Researcher: The target is a nuclear receptor domain-containing protein from Protostomia, possibly just one domain of it: QLCVVCGDSSSGLHYGVLSCEACKAFFKRTVQGNIRYVCSSDGKCEITKKARRSCPACRMDKCLTMGMLREGSSL

The starting nanobody is: QVQLQESGGGLVQPGGSLRLSCIASGRTFSTLSFGWFRQVPGKERTFVSGILRRSDVTYYVNSVKGRFTISRDRAKNTVYLQMNSLKPEDTAVYYCAAVDISIYRRYWGQGTQVTVSS

Backbone model:
């Protein structure tokens, strides 16, 4: 199973989507820390296992767009 | 805030096609990423497809790749999901979602029913 955010190995659902431990930890600290990121490029950064740290703004956008749920929000 | 209104659902035979529409209002359309999700009774809402705010890069769950296409018309503030080669397992309520990354908010539409039955 692959992380829908970056394509790294996934062991299951985190925040409602198939994701890896790195994207799980990234989403958690971003939400808990209320961290705001700005893309230094054009907002089109590719998020892969090897490049996921290069643009946290685009990574967070993808986390949310793929359905990660904030702080225990339920459907 | 963002309001979303889906339309285009209905009853269709296996192998058929439908196009879902999602009209967005409230915030600047170009600053939003969008997604389609679906929900079968008794189960969680699950990701189907997404389109990112600036790049228009698209993503799909594996089960719909090659059959579904997400797109957007920025002039009409509308996101589409073209669904081809529909299967009974695609039966669900489909929800449009919008993401405003500037405030980390996700907004949902009311949903539209898609039923694929022989």
């Amino acid at each position: 199973q692959l992380c829908v955010v970056c394509g790294d190995s996934s062991s299951g659902l985190h925040y409602g989507v198939l994701s890896c431990e790195a994207c799980k930890a990234f989403f958690k600290r971003t939400v808990q820390g209320n961290i705001r990121y700005v893309c230094s490029s054009d907002g089109k950064c590719e998020i892969t296992k090897k490049a996921r740290r290069s643009c946290p703004a685009c990574r967070m956008d993808k986390c949310l767009t793929m359905g990660m749920l904030r702080e225990g929000s339920s459907l | 805030q963002v309001q979303l209104q889906e339309s285009g659902g209905g009853l269709v035979q296996p192998g058929g096609s439908l196009r879902l529409s999602c009209i967005a209002s409230g915030r600047t359309f170009s600053t939003l990423s969008f997604g389609w999700f679906r929900q079968v009774p008794g189960k969680e809402r699950t990701f189907v497809s997404g389109i990112l705010r600036r790049s228009d890069v698209t993503y799909y769950v594996n089960s719909v790749k090659g059959r579904f296409t997400i797109s957007r018309d920025r002039a009409k503030n509308t996101v589409y999901l073209q669904m081809n080669s529909l299967k009974p397992e695609d039966t669900a309520v489909y929800y449009c979602a919008a993401v405003d990354i500037s405030i980390y908010r996700r907004y949902w539409g009311q949903g539209t029913q898609v039923t694929v039955s022989s």

Where does it sit?

Modeller: Mainly against the target's helical stretch from Met60 to Met66, with nearby target residues including Thr30, Arg36, Lys44 and Gly67. All three binder CDRs take part, along with framework Phe37, Phe47 and Trp108, numbered sequentially rather than by an antibody scheme. Every structure and change in binding here is predicted, not measured.

Researcher: What affinity change is expected from the CDR2 mutation S55F?

Modeller: A predicted decrease. Ser55 rests against the target's Lys44, and phenylalanine also reaches Asp42. But binder Arg54 loses target Gly43, and binder Trp108 loses target Leu75. A bulky ring probably fits this polar loop poorly.

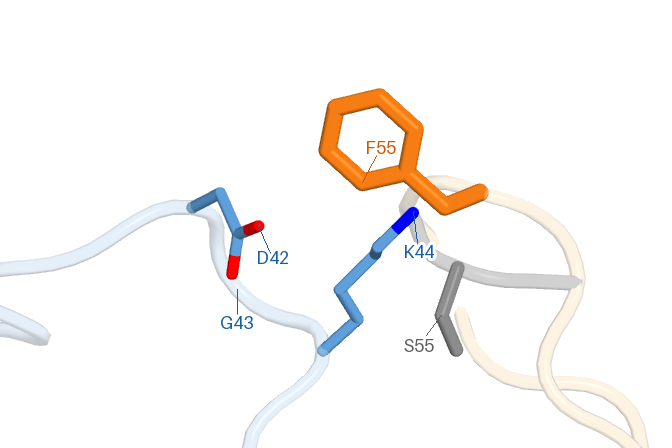
S55F beside target Asp42, Gly43 and Lys44, with the old side chain gray, the new one orange and target residues blue. Only one of the repeated predictions is pictured each time, with dashes for its possible hydrogen bonds; the text counts only contacts that most of the models share.

Researcher: Could I101V, I103Y and R106F in CDR3 weaken the interaction?

Modeller: Yes, they likely weaken it. Arg106 hydrogen-bonds to the target's backbone at Leu64 and Met68, whereas phenylalanine only leans on Leu64 and Leu69. Val101 trades target Met60 for Leu64, and position 103 stays peripheral. The lost bonds may matter, though no mutation is isolated.

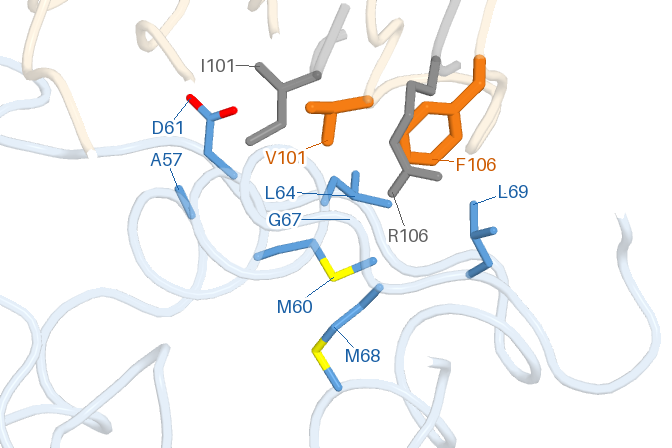
R106F and I101V near target Met60, Asp61, Leu64, Met68 and Leu69.

Researcher: How do S102D, R105E and R106H affect the favourability of binding?

Modeller: It is predicted to go up, and this becomes the running best. His106 keeps the backbone bond to target Leu64 while nestling against Leu64 and Leu69. Asp102's backbone bonds to target Arg36, and Glu105 just reaches target Arg70. Acidic residues plausibly suit those arginines, although binder Arg53 loses its salt bridge to target Asp61.

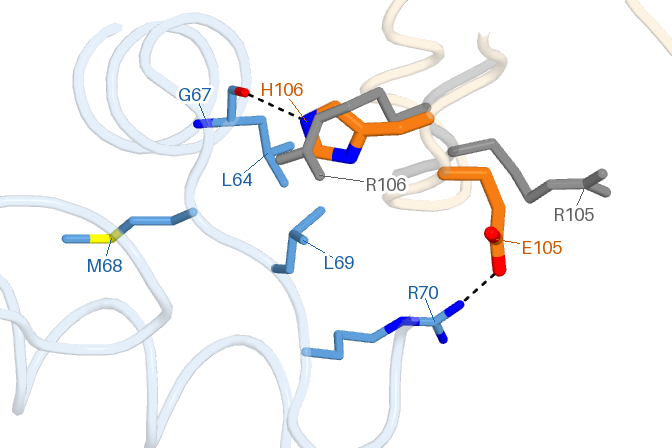
R106H and R105E near target Leu64, Leu69 and Arg70.

Researcher: Does V99A retain, exceed or fall short of the running best's binding?

Modeller: It should retain it. Alanine touches the target's Leu64 as valine does, while binder Tyr104 loses that contact. Valine's extra bulk seems dispensable, but with no gain Val99 stays.

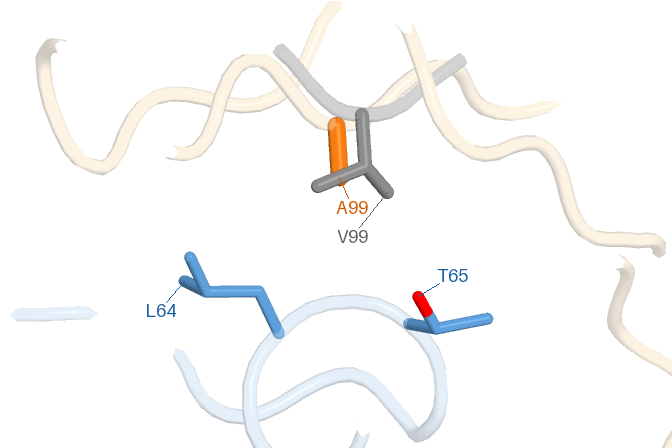
V99A beside target Leu64 and Thr65.

Researcher: What should F34G, L52F and R54Y do to affinity?

Modeller: Lower it, by prediction. Phe52 adds target Lys62 to leucine's contact with Thr65, and Tyr54 merely grazes target Asp42. The contacts don't explain the drop. Position 34 hardly meets the target, so glycine there may instead remove support within the nanobody.

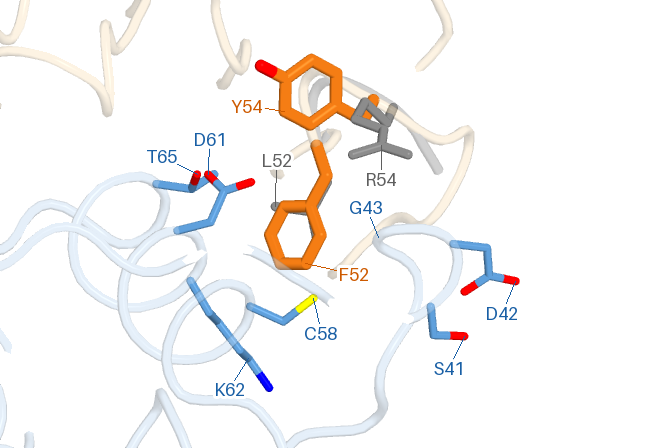
L52F and R54Y near target Asp42, Lys62 and Thr65.

Researcher: Might L52N, Y59W and I101R weaken binding?

Modeller: Unlikely; it should stay similar. The target's Asp61 gains a hydrogen bond from Asn52 and salt bridges from binder Arg101 and Arg53, but loses its bond to binder Ser33. Trp59 adds target Thr65, while position 101 gives up target Met60 and Leu64. Polar gains may offset lost hydrophobic contact, and the running best stands.

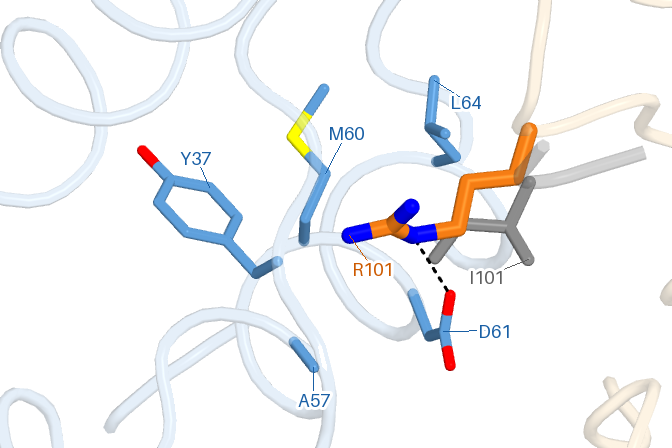
I101R near target Met60, Asp61 and Leu64.

Researcher: How does R54K affect the thermodynamics of binding?

Modeller: They are predicted to be essentially unaffected. Neither residue holds a lasting contact with the target in this design, and the charge is conserved. Arg54 remains.

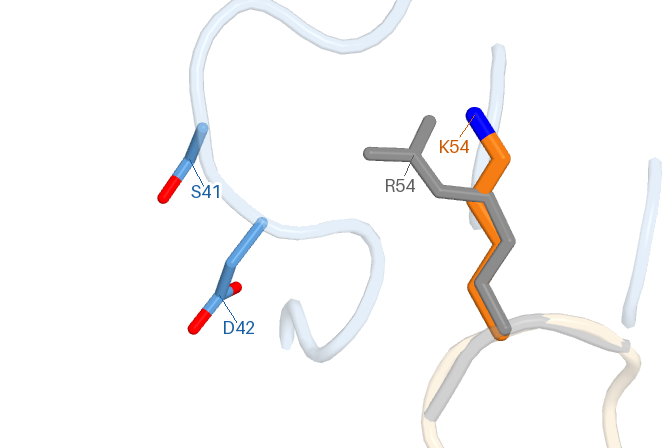
R54K near target Ser41 and Asp42.

Researcher: How do R53K, R54N and Y104D together compare with the running best?

Modeller: They are expected to match it, and are not kept. Tyr104 lies against the target's Thr30, Arg36, Met60 and Leu64 and bonds to Ile35's backbone. Aspartate keeps Leu64, forms a salt bridge with Arg36 and bonds through its backbone to Arg70, perhaps compensating for the missing ring. Lys53 and Asn54 only skim the target.

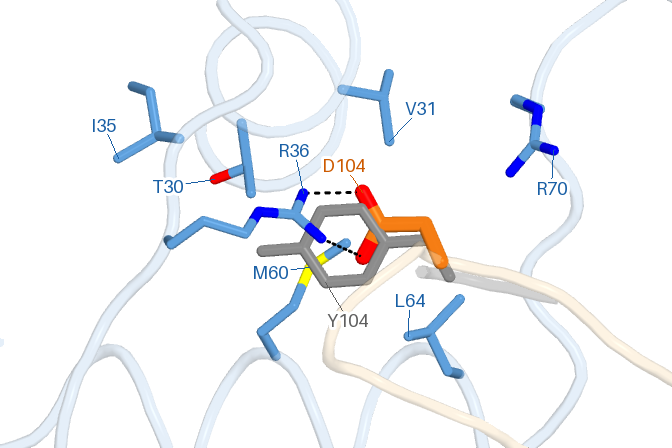
Y104D among target Thr30, Arg36, Met60, Leu64 and Arg70.

Researcher: What is the expected affinity change for F34Y, L52W and Y59V?

Modeller: A predicted decrease. Tyr59 covers the target's Lys62 and Met66, whereas valine reaches only Met66. Trp52 picks up Lys62, and position 34 stays marginal. Crowding at 52 or reduced coverage at 59 could be responsible.

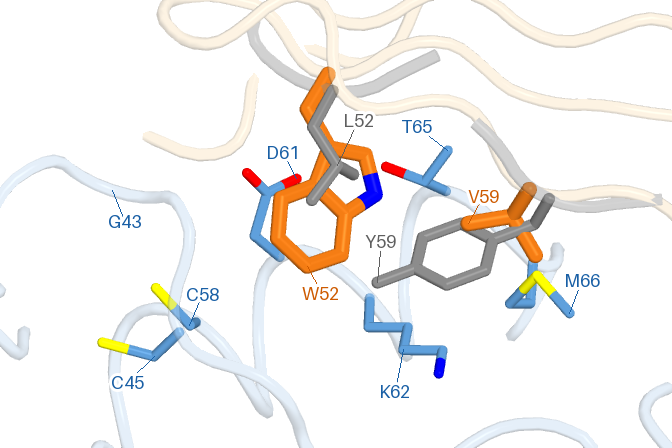
L52W and Y59V near target Lys62, Thr65 and Met66.

Researcher: Could I103Y with H106Y weaken the interaction?

Modeller: Yes, the predicted loss is large. Tyr106 actually adds a backbone bond to target Met68 and contact with Gly67, while Tyr103 only brushes target Arg70. Elsewhere, binder Ser33 loses its bond to target Asp61, and binder Ile101 leaves target Met60. The larger residues may shift the nanobody's seating.

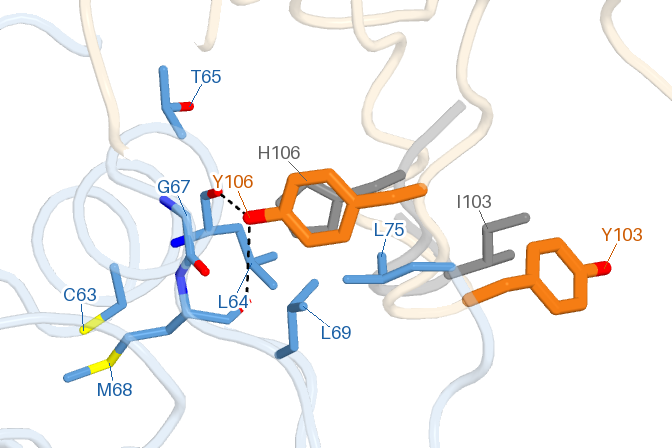
H106Y and I103Y with target Leu64, Gly67, Met68 and Leu69.

Researcher: What does Y104F do to the favourability of binding?

Modeller: It raises it in the prediction, giving a new running best. Removing the hydroxyl sacrifices the bond to the target's Ile35 backbone, but the ring keeps Thr30, Arg36, Met60 and Leu64 and adds Val31. Binder Ile101 loses target Met60. This largely hydrophobic patch apparently suits a plain ring better.

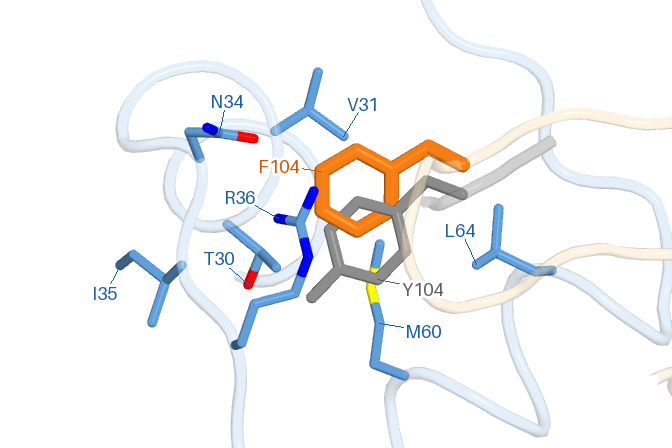
Y104F among target Thr30, Val31, Ile35, Met60 and Leu64.

Researcher: Does the variant with S33I, V57A and Y59L retain, exceed or fall short of the running best?

Modeller: Its predicted binding falls short. Ile33 gains contact with the target's Asp61 and Thr65, but Ala57 nearly lets go of target Lys44, and Leu59 exchanges target Met66 for Thr65. Shrinking these CDR2 side chains may cost more than isoleucine adds.

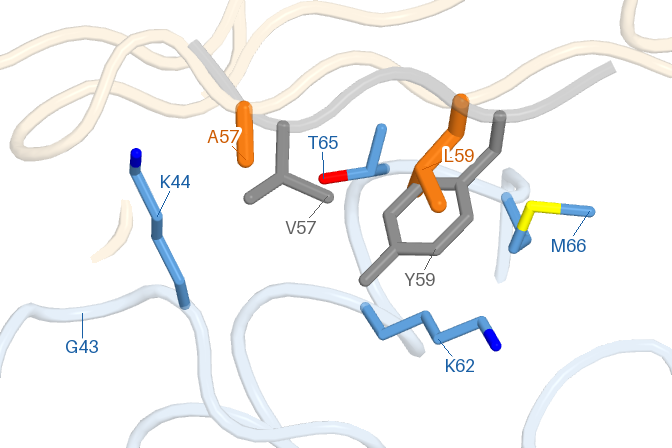
Y59L and V57A near target Lys44, Lys62, Thr65 and Met66.

Researcher: What change in affinity comes with S33E, L52I and F104I?

Modeller: A large predicted decrease. Glu33 bonds to target Thr65 but brings negative charge beside Asp61. Ile104 keeps only target Val31 from the ring's contacts, adding Arg70, and binder His106 shifts its backbone bond from target Leu64 to Met68. Ile52 keeps leucine's partners. Repulsion and a vacated patch are both plausible causes.

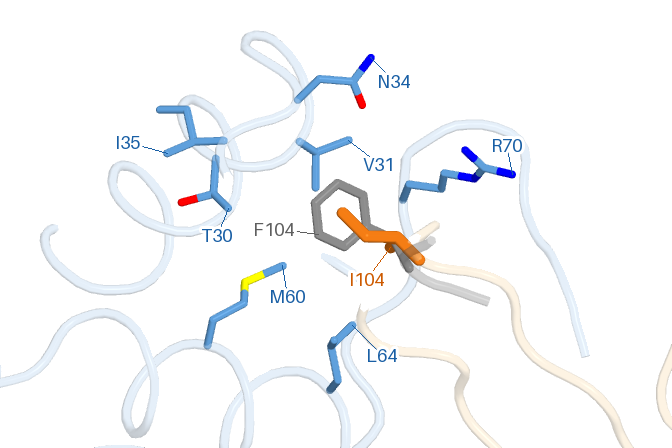
F104I near target Thr30, Val31, Met60, Leu64 and Arg70.

Researcher: Might S55L weaken binding?

Modeller: Yes, it probably does. In the running best, Ser55 hydrogen-bonds to the backbone of the target's Gly43. Leucine cannot, and lies against Asp42 and Lys44 instead. As with phenylalanine, hydrophobic bulk seems unwelcome at this loop.

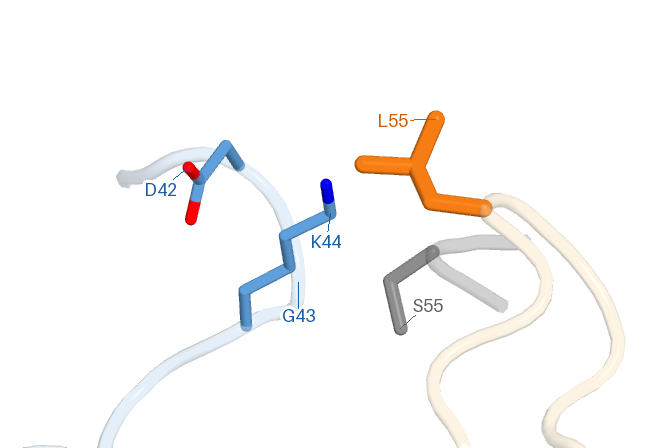
S55L beside target Asp42, Gly43 and Lys44.

Researcher: How is the favourability of binding affected by S33R, S55A and I101V?

Modeller: It should hardly change, so none is kept. Arg33 forms a salt bridge with target Asp61, and Val101 preserves isoleucine's contacts. Ala55 leaves the target's loop, where Lys44 now pairs with binder Asp56 but also meets the like charge of binder Arg54. Gains and losses may cancel.

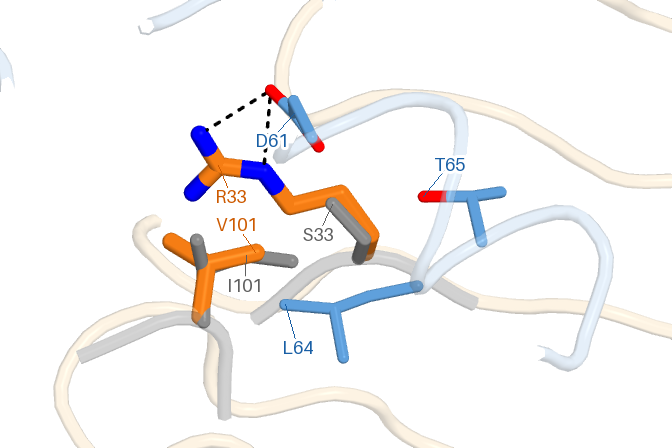
I101V and S33R near target Asp61, Leu64 and Thr65.

Researcher: Where do I51M and E105R leave binding relative to the running best?

Modeller: Short of it, as modelled. Glu105 forms a salt bridge with the target's Arg70 in the running best, and arginine there loses contact. Position 51 only grazes target Thr65 either way, so the charge reversal is the likelier cause.

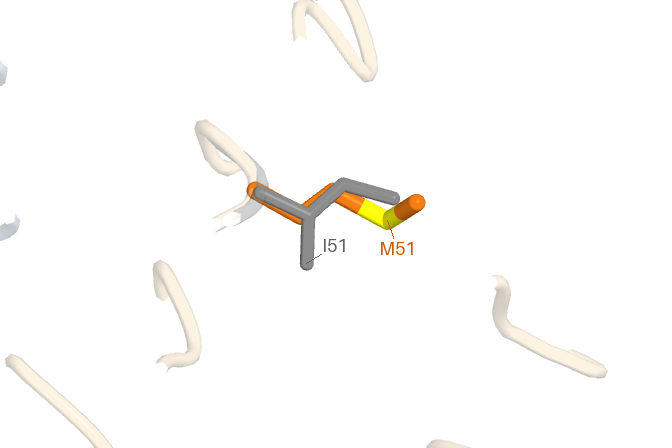
I51M, with no target residue close enough to be drawn.

Researcher: What affinity change is expected for S55Y, D102Q and F104V?

Modeller: A large predicted decrease. Tyr55 loses the backbone bond to target Gly43, and Gln102 loses the bond to target Arg36. Val104 holds target Met60 and Leu64 but no longer reaches Thr30, Val31 or Arg36. Any of these could contribute.

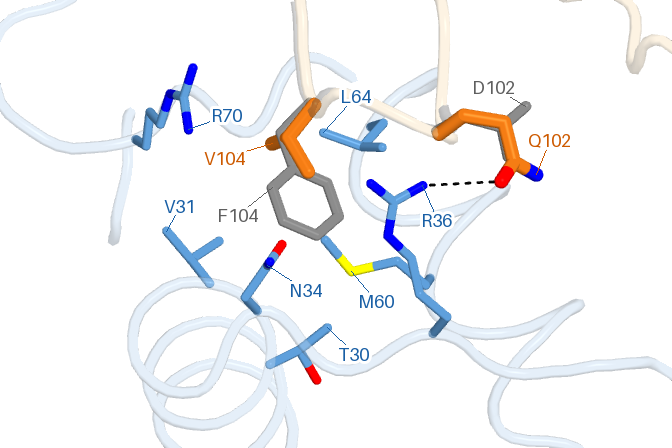
F104V and D102Q near target Thr30, Val31, Arg36, Met60 and Leu64.

Researcher: Could Y59A with F104W weaken the interaction?

Modeller: Yes, it likely weakens it greatly. Trp104 keeps phenylalanine's partners and adds the target's Asn34, Ile35 and Arg70. But Ala59 loses target Lys62, binder Ser55 loses its bond to target Gly43, and binder Val57 leaves target Lys44. CDR2 seems to loosen, and either mutation might be the cause.

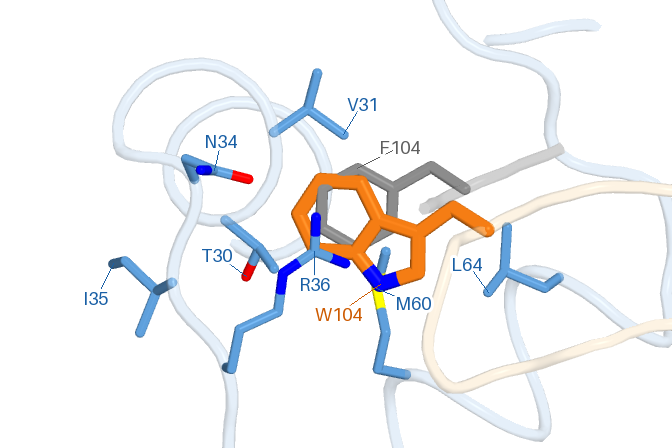
F104W among target Thr30, Val31, Asn34, Ile35, Arg36 and Leu64.

Researcher: How do S55G and I101V affect the favourability of binding?

Modeller: It is predicted to rise, and both are carried forward. Gly55 only skims the target's loop, but binder Arg54 now hydrogen-bonds to the target's backbone at Cys39 and Ser41. Val101 keeps target Asp61 and Leu64, and binder Phe104 adds target Asn34. Glycine's flexibility may let Arg54 settle in, though neither mutation appears alone.

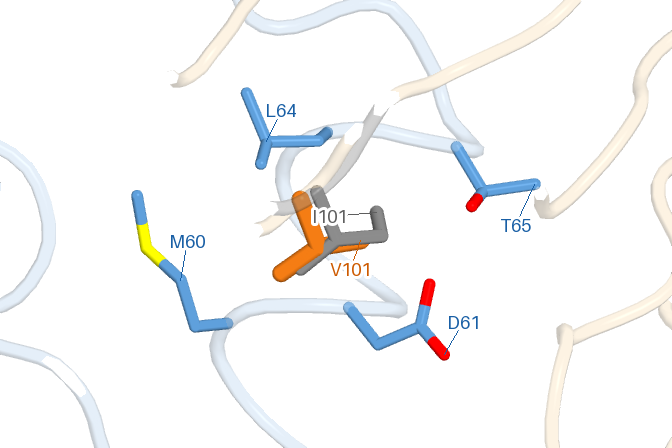
I101V near target Met60, Asp61, Leu64 and Thr65.

Researcher: Which design is best overall?

Modeller: The one from that step, carrying S55G, I101V, S102D, Y104F, R105E and R106H. It is predicted to bind far better than the start, with a confidently modelled interface: QVQLQESGGGLVQPGGSLRLSCIASGRTFSTLSFGWFRQVPGKERTFVSGILRRGDVTYYVNSVKGRFTISRDRAKNTVYLQMNSLKPEDTAVYYCAAVDVDIFEHYWGQGTQVTVSS

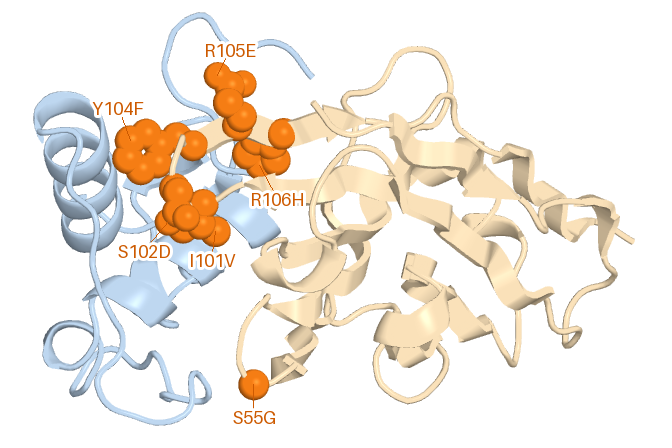
The final complex, with the target pale blue, the binder pale orange and side chains that differ from the start as orange spheres.

Researcher: What does this target want from a binder?

Modeller: The predictions favor hydrophobic cover around the target's Leu64, supplied by binder Val99, Val101, Phe104 and His106, with framework Phe37 and Phe47 against target Met66. Phenylalanine at 104 is the clearest gain, since it arrives alone. Isoleucine, valine and tryptophan there appear only in much poorer combinations, while aspartate holds level with tyrosine in its combination.

Around that core, they favor acidic residues at binder positions 102 and 105, facing the target's Arg36 and Arg70. Histidine at 106 offers a compact donor to the target's backbone, though both larger aromatics tried there come paired with I103Y. In CDR2, they favor a very small residue at 55, with Arg54 able to reach the target's loop, and an aromatic at 59.

Avoid bulk at 55, and be wary of large rings at 52, negative charge at 33 beside target Asp61, and positive charge at 105. Those last cautions rest on combined mutations. Extra contacts at one position do not ensure better predicted binding, especially when contacts elsewhere give way.